Biochemist: A tryptophan on a helix marks this site on biotin--[biotin carboxyl-carrier protein] ligase from the Terrabacteria group.

The target is: MAEIAKDGRLGARETDSVGTAGLPQPHAWAWRHGPQAKSRETAVIPFIVIRLHRVTSTQSWVKDWAEMGAREGLVLIAREQTAGRGRLDRRWESPPGGLYLSLLLRPAIPLAQANHLTMLVSLAAIDACQAIAGVHPRPKWPNDLLLHNRKLAGVLTELAGEHNRLRFAIIGLGLNVNNTFADGALSHAAISLREVVGKPLDVDALADAFLTALAQRYDAFLAGTSPHAAWAQRLEPLGRRVRVMQRGQPPLVGRAIGVTAAGALQVQDDMGVVHLIWAGDVAILQSE

The starting minibinder, 63 residues long, is: MKDRSYYIEEIFDLVFEIIMLIDEKGIGNPVFFFDEFAFKSSAEELKEFVEKLEKVIEELEKL

Predicted structure:
Amino acid sequence: MAEIAKDGRLGARETDSVGTAGLPQPHAWAWRHGPQAKSRETAVIPFIVIRLHRVTSTQSWVKDWAEMGAREGLVLIAREQTAGRGRLDRRWESPPGGLYLSLLLRPAIPLAQANHLTMLVSLAAIDACQAIAGVHPRPKWPNDLLLHNRKLAGVLTELAGEHNRLRFAIIGLGLNVNNTFADGALSHAAISLREVVGKPLDVDALADAFLTALAQRYDAFLAGTSPHAAWAQRLEPLGRRVRVMQRGQPPLVGRAIGVTAAGALQVQDDMGVVHLIWAGDVAILQSE
Amino acid sequence: MKDRSYYIEEIFDLVFEIIMLIDEKGIGNPVFFFDEFAFKSSAEELKEFVEKLEKVIEELEKL
């Protein structure tokens, strides 16, 4: 359960929008770029988008709501997170200006296919960046998006399942939109869309483009189209010499030569042995 | 009287109820903005937001 007690300090003025209390007109808040509900064979997923100013973590809130029975298509977007989460208990810094989003999916798939959901989100984020900013980020195994070799976004996937079947997936996206890194300690590690484009971008338009692209890719996935080939074609660090760090394992050094359909990184060591890596961190090594 | 944590938990529960009402009423694909300052610093401001969410629920129940 999310804890928020001391994280929400903001002296912002009340926006007075009791007009959201006039909300009996949900059509006034109609999805601008979102899919419309249709039959499952031909329809894209309808999203219910909740926007809050500041939360501890969109991931934690949506996970708790999923456990309480929220249906597929729930999306929470926050303008700021006070305890944003990354993989392996890392923090995702979430100041105002970025896109911080979590979504709930409930596909009827085996747990073994759940890594495809991470690929769908990554590809949809790339589509949105192209549509809104004219740029082409590349996925970096396992869960990052890079632009100019610096981290643009991270994807965090959390699963709940039993008997080898998925009950739900909570997929978080943190994307640097209007953040600035150029003059700070992170200038060589992180980048934002604003810094590449040279002007502020509309975070809500980016979110809408992302959800539109995801709905289409998710529909195709449910109809049998694997995201693996499209994702793998763009993948860093294929072809590169890498160091792989896994919890509780000695570092592995080798050449990243591929990714399996299930999302494992294939690393060939100096003896020619191919190792399958399911989780960990990858650092690209300087060539010789 | 009550602290920030109490009202944050209330907001969590009320937003979940709104989600369930939207789904039950078949309202489709609305985008809801519940207040840009919903998690402001003071318990008093959070209490006011709770009251706004309760009003939203009352209006949704009439649909």
């Amino acid at each position: 359960m999310a804890e928020i007690a001391k994280d929400g300090r903001l002296g912002a003025r009340e926006t007075d929008s009791v007009g959201t209390a006039g909300l009996p007109q949900p059509h006034a808040w109609a999805w601008r770029h979102g899919p419309q509900a249709k039959s499952r064979e031909t329809a894209v997923i309808p999203f219910i988008v909740i926007r809050l100013h500041r939360v501890t973590s969109t991931q934690s809130w949506v996970k708790d709501w999923a456990e309480m029975g929220a249906r597929e298509g729930l999306v929470l977007i926050a303008r700021e997170q006070t305890a944003g989460r990354g993989r392996l208990d890392r923090r995702w810094e979430s100041p105002p200006g970025g896109l911080y989003l979590s979504l709930l999916l409930r596909p009827a798939i085996p747990l073994a296919q759940a890594n495809h959901l991470t690929m769908l989100v990554s590809l949809a984020a790339i589509d949105a960046c192209q549509a809104i900013a004219g740029v082409h980020p590349r996925p970096k195994w396992p869960n990052d998006l890079l632009l100019h070799n610096r981290k643009l976004a991270g994807v965090l996937t959390e699963l709940a399942g039993e008997h080898n079947r998925l009950r739900f997936a909570i997929i978080g996206l943190g994307l640097n939109v209007n953040n600035t890194f150029a003059d700070g300690a992170l200038s060589h590690a992180a980048i934002s869309l604003r810094e590449v484009v040279g002007k502020p971008l509309d975070v809500d338009a980016l979110a809408d483009a992302f959800l539109t692209a995801l709905a289409q890719r998710y529909d195709a996935f449910l109809a049998g189209t694997s995201p693996h080939a499209a994702w793998a074609q763009r993948l860093e660090p294929l072809g590169r010499r890498v160091r792989v760090m896994q919890r509780g394992q000695p570092p592995l050094v080798g050449r990243a030569i591929g990714v399996t359909a299930a999302g494992a990184l294939q690393v060939q060591d100096d003896m020619g042995v191919v190792h399958l890596i399911w989780a960990g961190d990858v650092a690209i090594l300087q060539s010789e | 009287m009550k602290d920030r944590s109490y009202y944050i938990e209330e907001i969590f529960d009320l937003v979940f109820e709104i989600i369930m009402l939207i789904d039950e009423k078949g309202i489709g694909n609305p985008v809801f903005f519940f207040d840009e300052f919903a998690f402001k610093s003071s318990a008093e401001e959070l209490k006011e937001f709770v009251e706004k969410l309760e009003k939203v629920i009352e209006e949704l129940e009439k649909l």

Structural biologist: All the structures and binding outcomes here are computed, not measured. Mutations are always in the binder.

Biochemist: How does p.Ser41Gly + p.Glu59Lys compare with the start?

Structural biologist: Ser41 is in a loop and Glu59 in the second helix, but the start has no reliable pose, so their contacts are unknown. The candidate is predicted to underperform. The start remains our reference, the best design so far, on which each candidate is built.

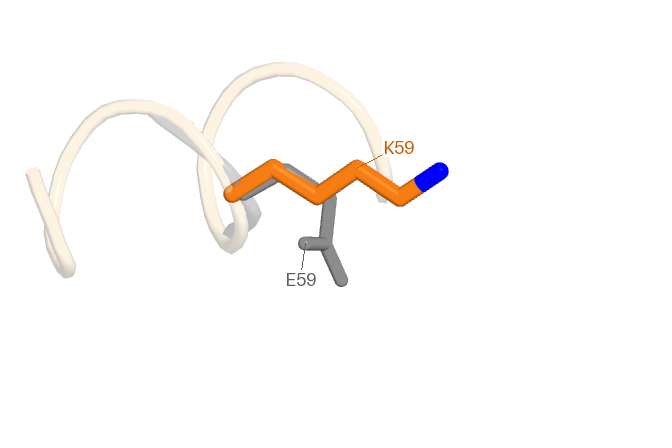
Position of p.Glu59Lys, old binder overlaid on the new pose, with the old side chain gray, the new orange, and no target residue (otherwise blue) near enough to draw. Here and below, any dashes link polar atoms that lie close in one sampled model; the description keeps to bonds found in a majority of the models.

Biochemist: Would p.Asp23His leave binding unaffected?

Structural biologist: Asp23 is in the first helix, partners unknown. Predicted binding drops, with no trustworthy pose to explain why.

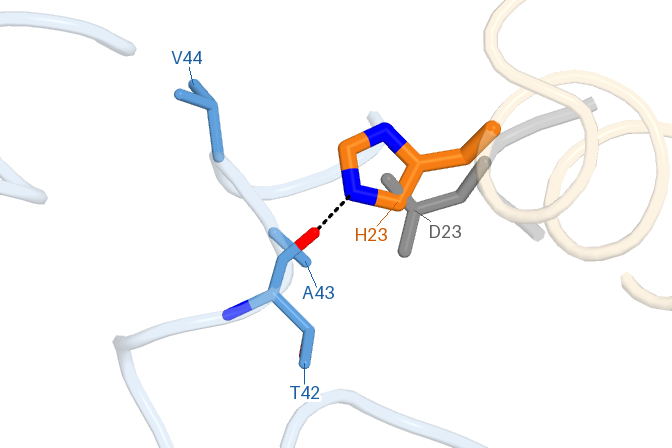
Overlay for p.Asp23His, near target Thr42, Ala43 and Val44.

Biochemist: I can only afford improvements. Does p.Phe16Tyr qualify?

Structural biologist: This adds a hydroxyl to a first-helix ring whose contacts are uncertain. It doesn't qualify; modelled binding goes down.

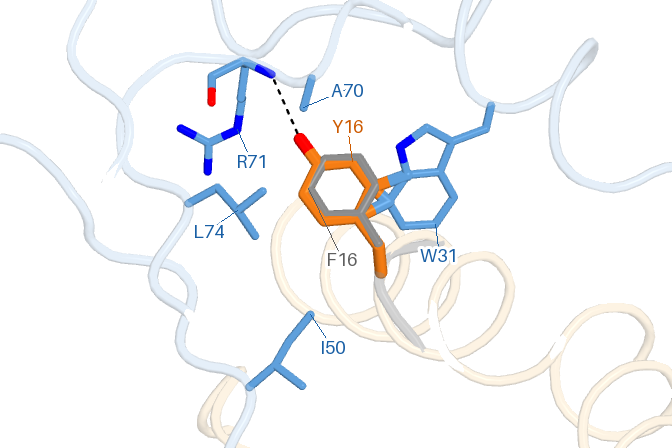
Overlay for p.Phe16Tyr, near target Trp31, Ile50 and Leu74.

Biochemist: Is binding impaired by p.Met20Leu?

Structural biologist: Met20, on the same helix, can't be placed against the target either. Yes, the prediction is weaker binding, and the pose stays unresolved.

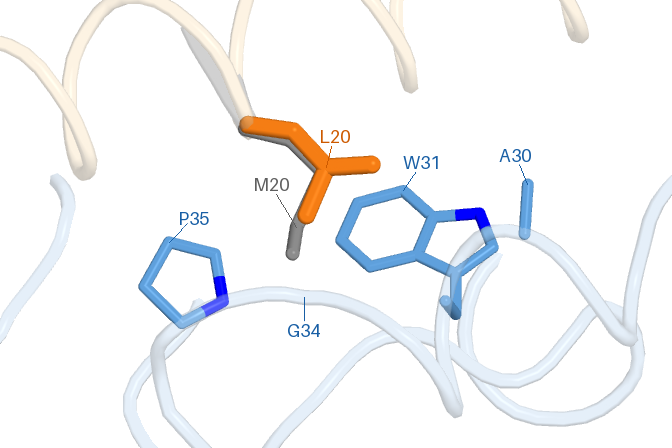
Overlay for p.Met20Leu, near target Ala30, Trp31 and Pro35.

Biochemist: What affinity change is expected for p.Phe33Asp?

Structural biologist: Phe33 lies in the binder's strand, without dependable contacts. A large increase is expected, making this the reference. Asp33 lies against target Arg51 and forms a backbone hydrogen bond with target Ala30. A carboxylate plausibly suits that arginine, despite the like charge of target Asp204 nearby.

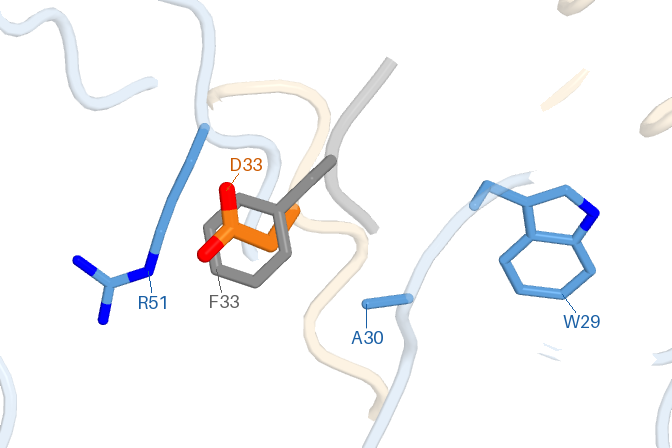
Mutation p.Phe33Asp beside target Trp29, Ala30 and Arg51.

Biochemist: How does p.Pro30Val compare with that reference?

Structural biologist: Pro30, also in the strand, touches target Trp31 and Ile48 and pairs with the backbone of Val49. Valine is predicted to outperform it and is kept. It retains those contacts and adds a backbone hydrogen bond to target Phe47, probably through the amide hydrogen that proline lacks. Binder Met20 and Ile27 also gain contacts.

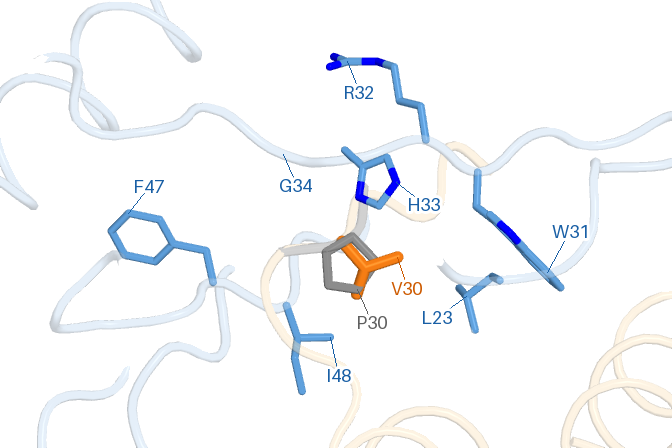
Mutation p.Pro30Val beside target Trp31, Phe47 and Ile48.

Biochemist: Would binding be unchanged by p.Ala38Asp + p.Lys40Asn?

Structural biologist: These loop residues only graze target His53 and Arg54, respectively. No, computed binding rises, and both mutations carry forward. The pose shifts, both new residues meet Arg54, and Asp38 forms a salt bridge with it. Binder Phe37 also gains backbone bonds to the target. Charge pairing may help, but neither mutation can be credited alone.

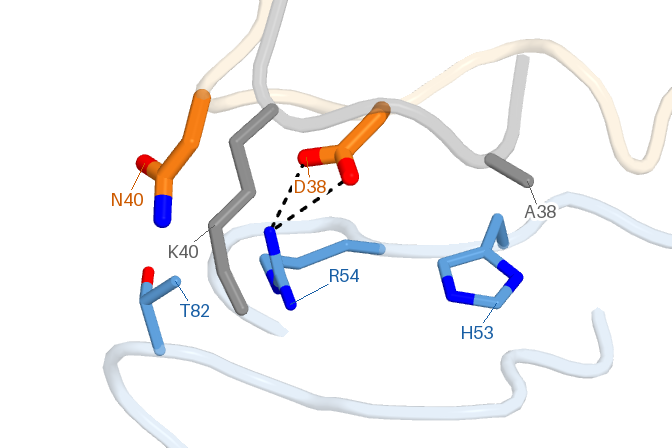
Overlay for p.Ala38Asp + p.Lys40Asn, near target His53, Arg54 and Thr82.

Biochemist: Does p.Gly28Ser + p.Asp35Trp earn a place in my budget?

Structural biologist: Both are in loops. Gly28 skims target Pro46, Phe47 and Arg71, while Asp35 hydrogen-bonds to target His53 and forms a salt bridge with Arg79. It doesn't; predicted binding is flat. Ser28 rests on Pro46, and Trp35 on target Arg51, Leu52 and Arg79, so new packing may offset the lost polar bonds.

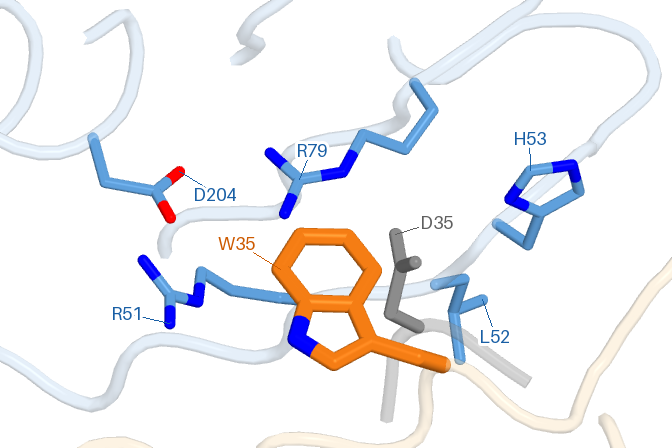
Mutation p.Asp35Trp beside target Arg51, Leu52, His53 and Arg79.

Biochemist: Does p.Met20Ser impair binding?

Structural biologist: Met20 now leans on target Gly69. No, modelled binding is preserved. Serine makes no lasting contact, suggesting that this one matters little. The reference stands.

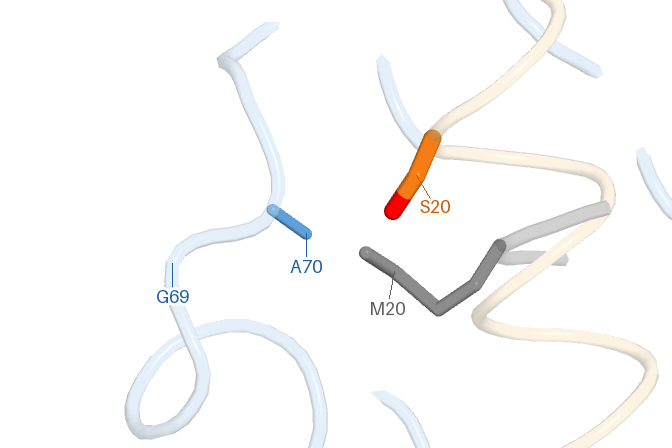
Mutation p.Met20Ser beside target Gly69 and Ala70.

Biochemist: What should p.Phe16Asp do to affinity?

Structural biologist: Phe16 nestles against target Trp65, the landmark tryptophan, plus Met68 and Ala70. A large decrease is predicted. Aspartate still reaches Trp65 and Met68 but loses Ala70, and burying a charge against these nonpolar groups is probably costly.

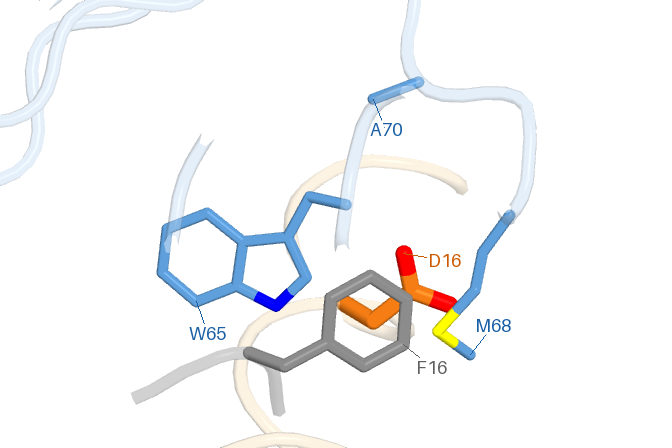
Mutation p.Phe16Asp beside target Trp65, Met68 and Ala70.

Biochemist: Evaluate p.Glu59His against the reference.

Structural biologist: Glu59 just brushes target Pro26 and Trp29. The candidate is expected to match the reference, so it isn't kept. The pose shifts and histidine finds no stable partner, consistent with a peripheral position.

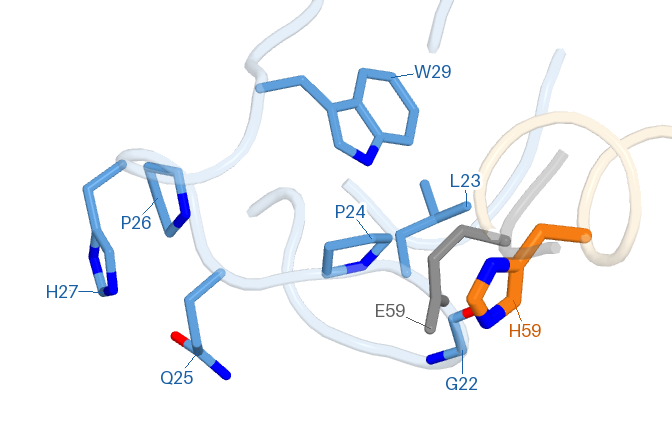
Mutation p.Glu59His near target Pro26, His27 and Trp29.

Biochemist: Is it true that p.Phe37Tyr would leave binding unaffected?

Structural biologist: Phe37, in a loop, fits against target Leu52, Val55 and Trp61, with backbone bonds to His53 and Arg54. No, predicted binding falls. In a shifted pose, tyrosine loses those interactions and merely grazes His53. Its hydroxyl may be unwelcome in that hydrophobic patch.

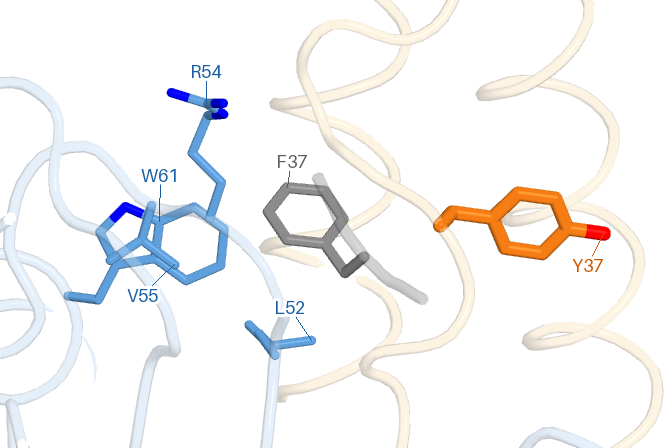
Mutation p.Phe37Tyr beside target Leu52, Val55 and Trp61.

Biochemist: Does p.Asp23Tyr + p.Ile27Ala qualify as an improvement?

Structural biologist: Asp23 now forms a salt bridge with target Arg71, which also hydrogen-bonds to the backbone of binder loop residue Ile27. It doesn't; computed binding goes down. The binder moves, with Ala27 on target Trp31 and Tyr23 against target Ile48, Ala70 and Arg71, bonding to the arginine's backbone. Losing the salt bridge may outweigh this, though the two mutations aren't separated.

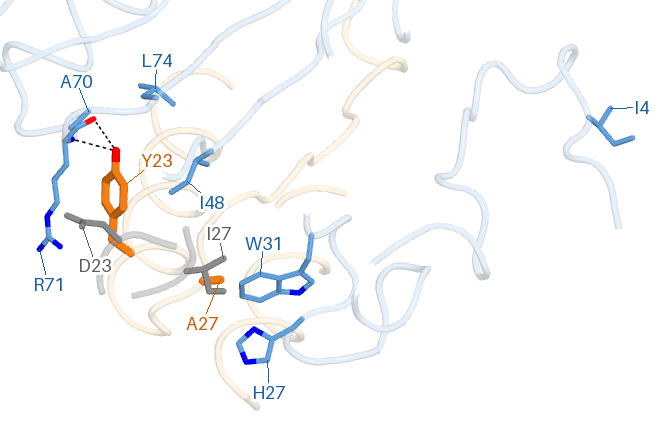
Mutations p.Asp23Tyr + p.Ile27Ala beside target Trp31, Ile48 and Arg71.

Biochemist: Is binding hurt by p.Phe32Tyr + p.Phe34Tyr?

Structural biologist: Strand residue Phe32 contacts target Trp29, Trp31 and Ile50, and Phe34, just past the strand, contacts target Leu52. Yes, binding is predicted to suffer. Their backbone bonds survive a pose shift and Tyr34 keeps Leu52, but Tyr32 trades both tryptophans for target Pro24. Lost aromatic packing is a plausible cause, although either mutation could contribute.

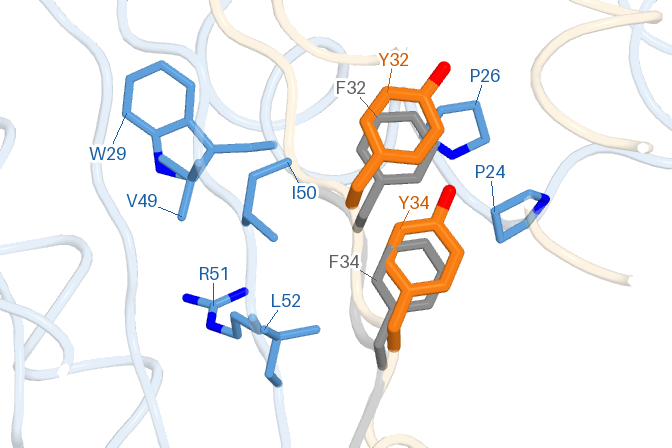
Mutations p.Phe32Tyr + p.Phe34Tyr beside target Pro24, Trp29, Ile50 and Leu52.

Biochemist: What is the expected affinity change for p.Leu60Ile?

Structural biologist: Leu60, in the second helix, touches target Trp29. No change to speak of is expected, so leucine stays. Neither Ile60 nor binder Phe32 holds on to Trp29, which suggests those contacts are dispensable.

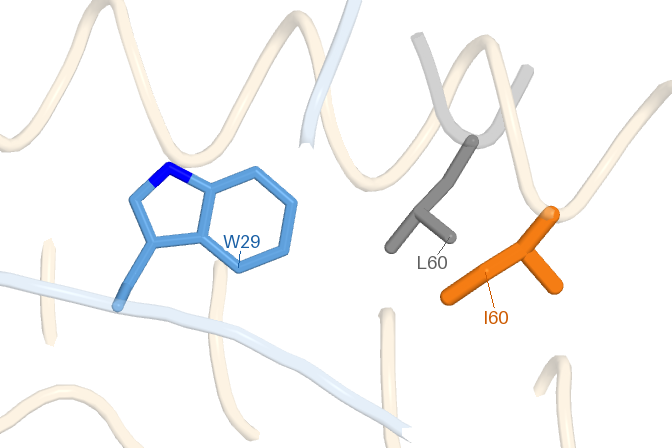
Mutation p.Leu60Ile near target Trp29.

Biochemist: How does p.Phe34Asn + p.Phe37Met fare against the reference?

Structural biologist: Both rings cover target Leu52, and Phe37 also reaches target Val55 and Trp61. The candidate is predicted to underperform. Backbone bonds persist, but Asn34 leaves Leu52 for target Trp29, and Met37 packs against Leu52 alone. Together they probably cover the hydrophobic patch less well.

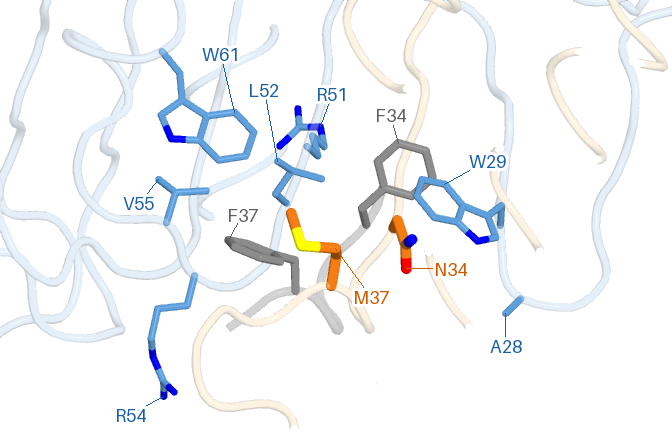
Mutations p.Phe34Asn + p.Phe37Met beside target Trp29, Leu52, Val55 and Trp61.

Biochemist: Would p.Ile8Leu + p.Val56Lys leave binding as it is?

Structural biologist: Ile8, in the first helix, hardly reaches target Trp61, and Val56, in the second, rests on target Trp29. Yes, modelled binding is essentially unaffected, and the reference stands. Neither new residue holds a contact, but the pose shifts and binder Asn29 and Val31 meet Trp29, perhaps compensating.

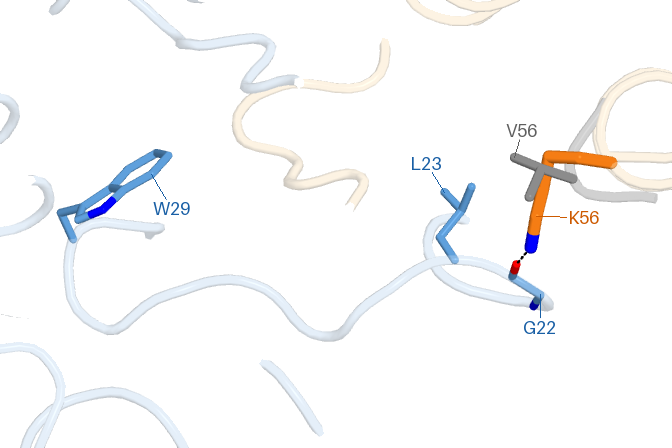
Mutation p.Val56Lys near target Gly22, Leu23 and Trp29.

Biochemist: Which design is best overall?

Structural biologist: The one carrying p.Pro30Val + p.Phe33Asp + p.Ala38Asp + p.Lys40Asn, predicted to bind far better than the start, with a confidently modelled interface.

Its sequence is: MKDRSYYIEEIFDLVFEIIMLIDEKGIGNVVFDFDEFDFNSSAEELKEFVEKLEKVIEELEKL

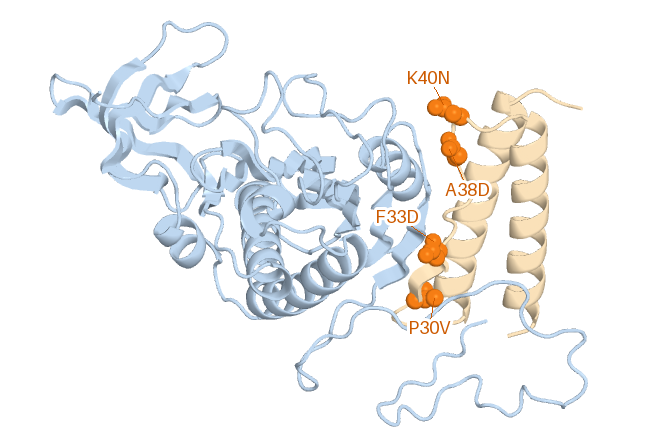
The whole complex, target pale blue and binder pale orange, with side chains that differ from the start as orange spheres.

Biochemist: So what does this target want from a binder?

Structural biologist: The predictions favor a strand that pairs with the target's backbone from Phe47 to Arg51, with valine rather than proline at binder position 30. They favor acidic side chains facing arginines: most clearly Asp33 by target Arg51, and, judging only from paired mutations, Asp38 by target Arg54 and Asp23 by target Arg71.

They also favor phenylalanines on the hydrophobic patches: Phe16 against target Trp65 and Met68, Phe37 against target Leu52, Val55 and Trp61, and probably Phe32 and Phe34. Binder positions 8, 20, 56, 59 and 60 look more tolerant once the pose is established. The things to avoid are a negative charge at position 16 and, even though tyrosine seems a conservative substitute, a hydroxyl on the ring at 37.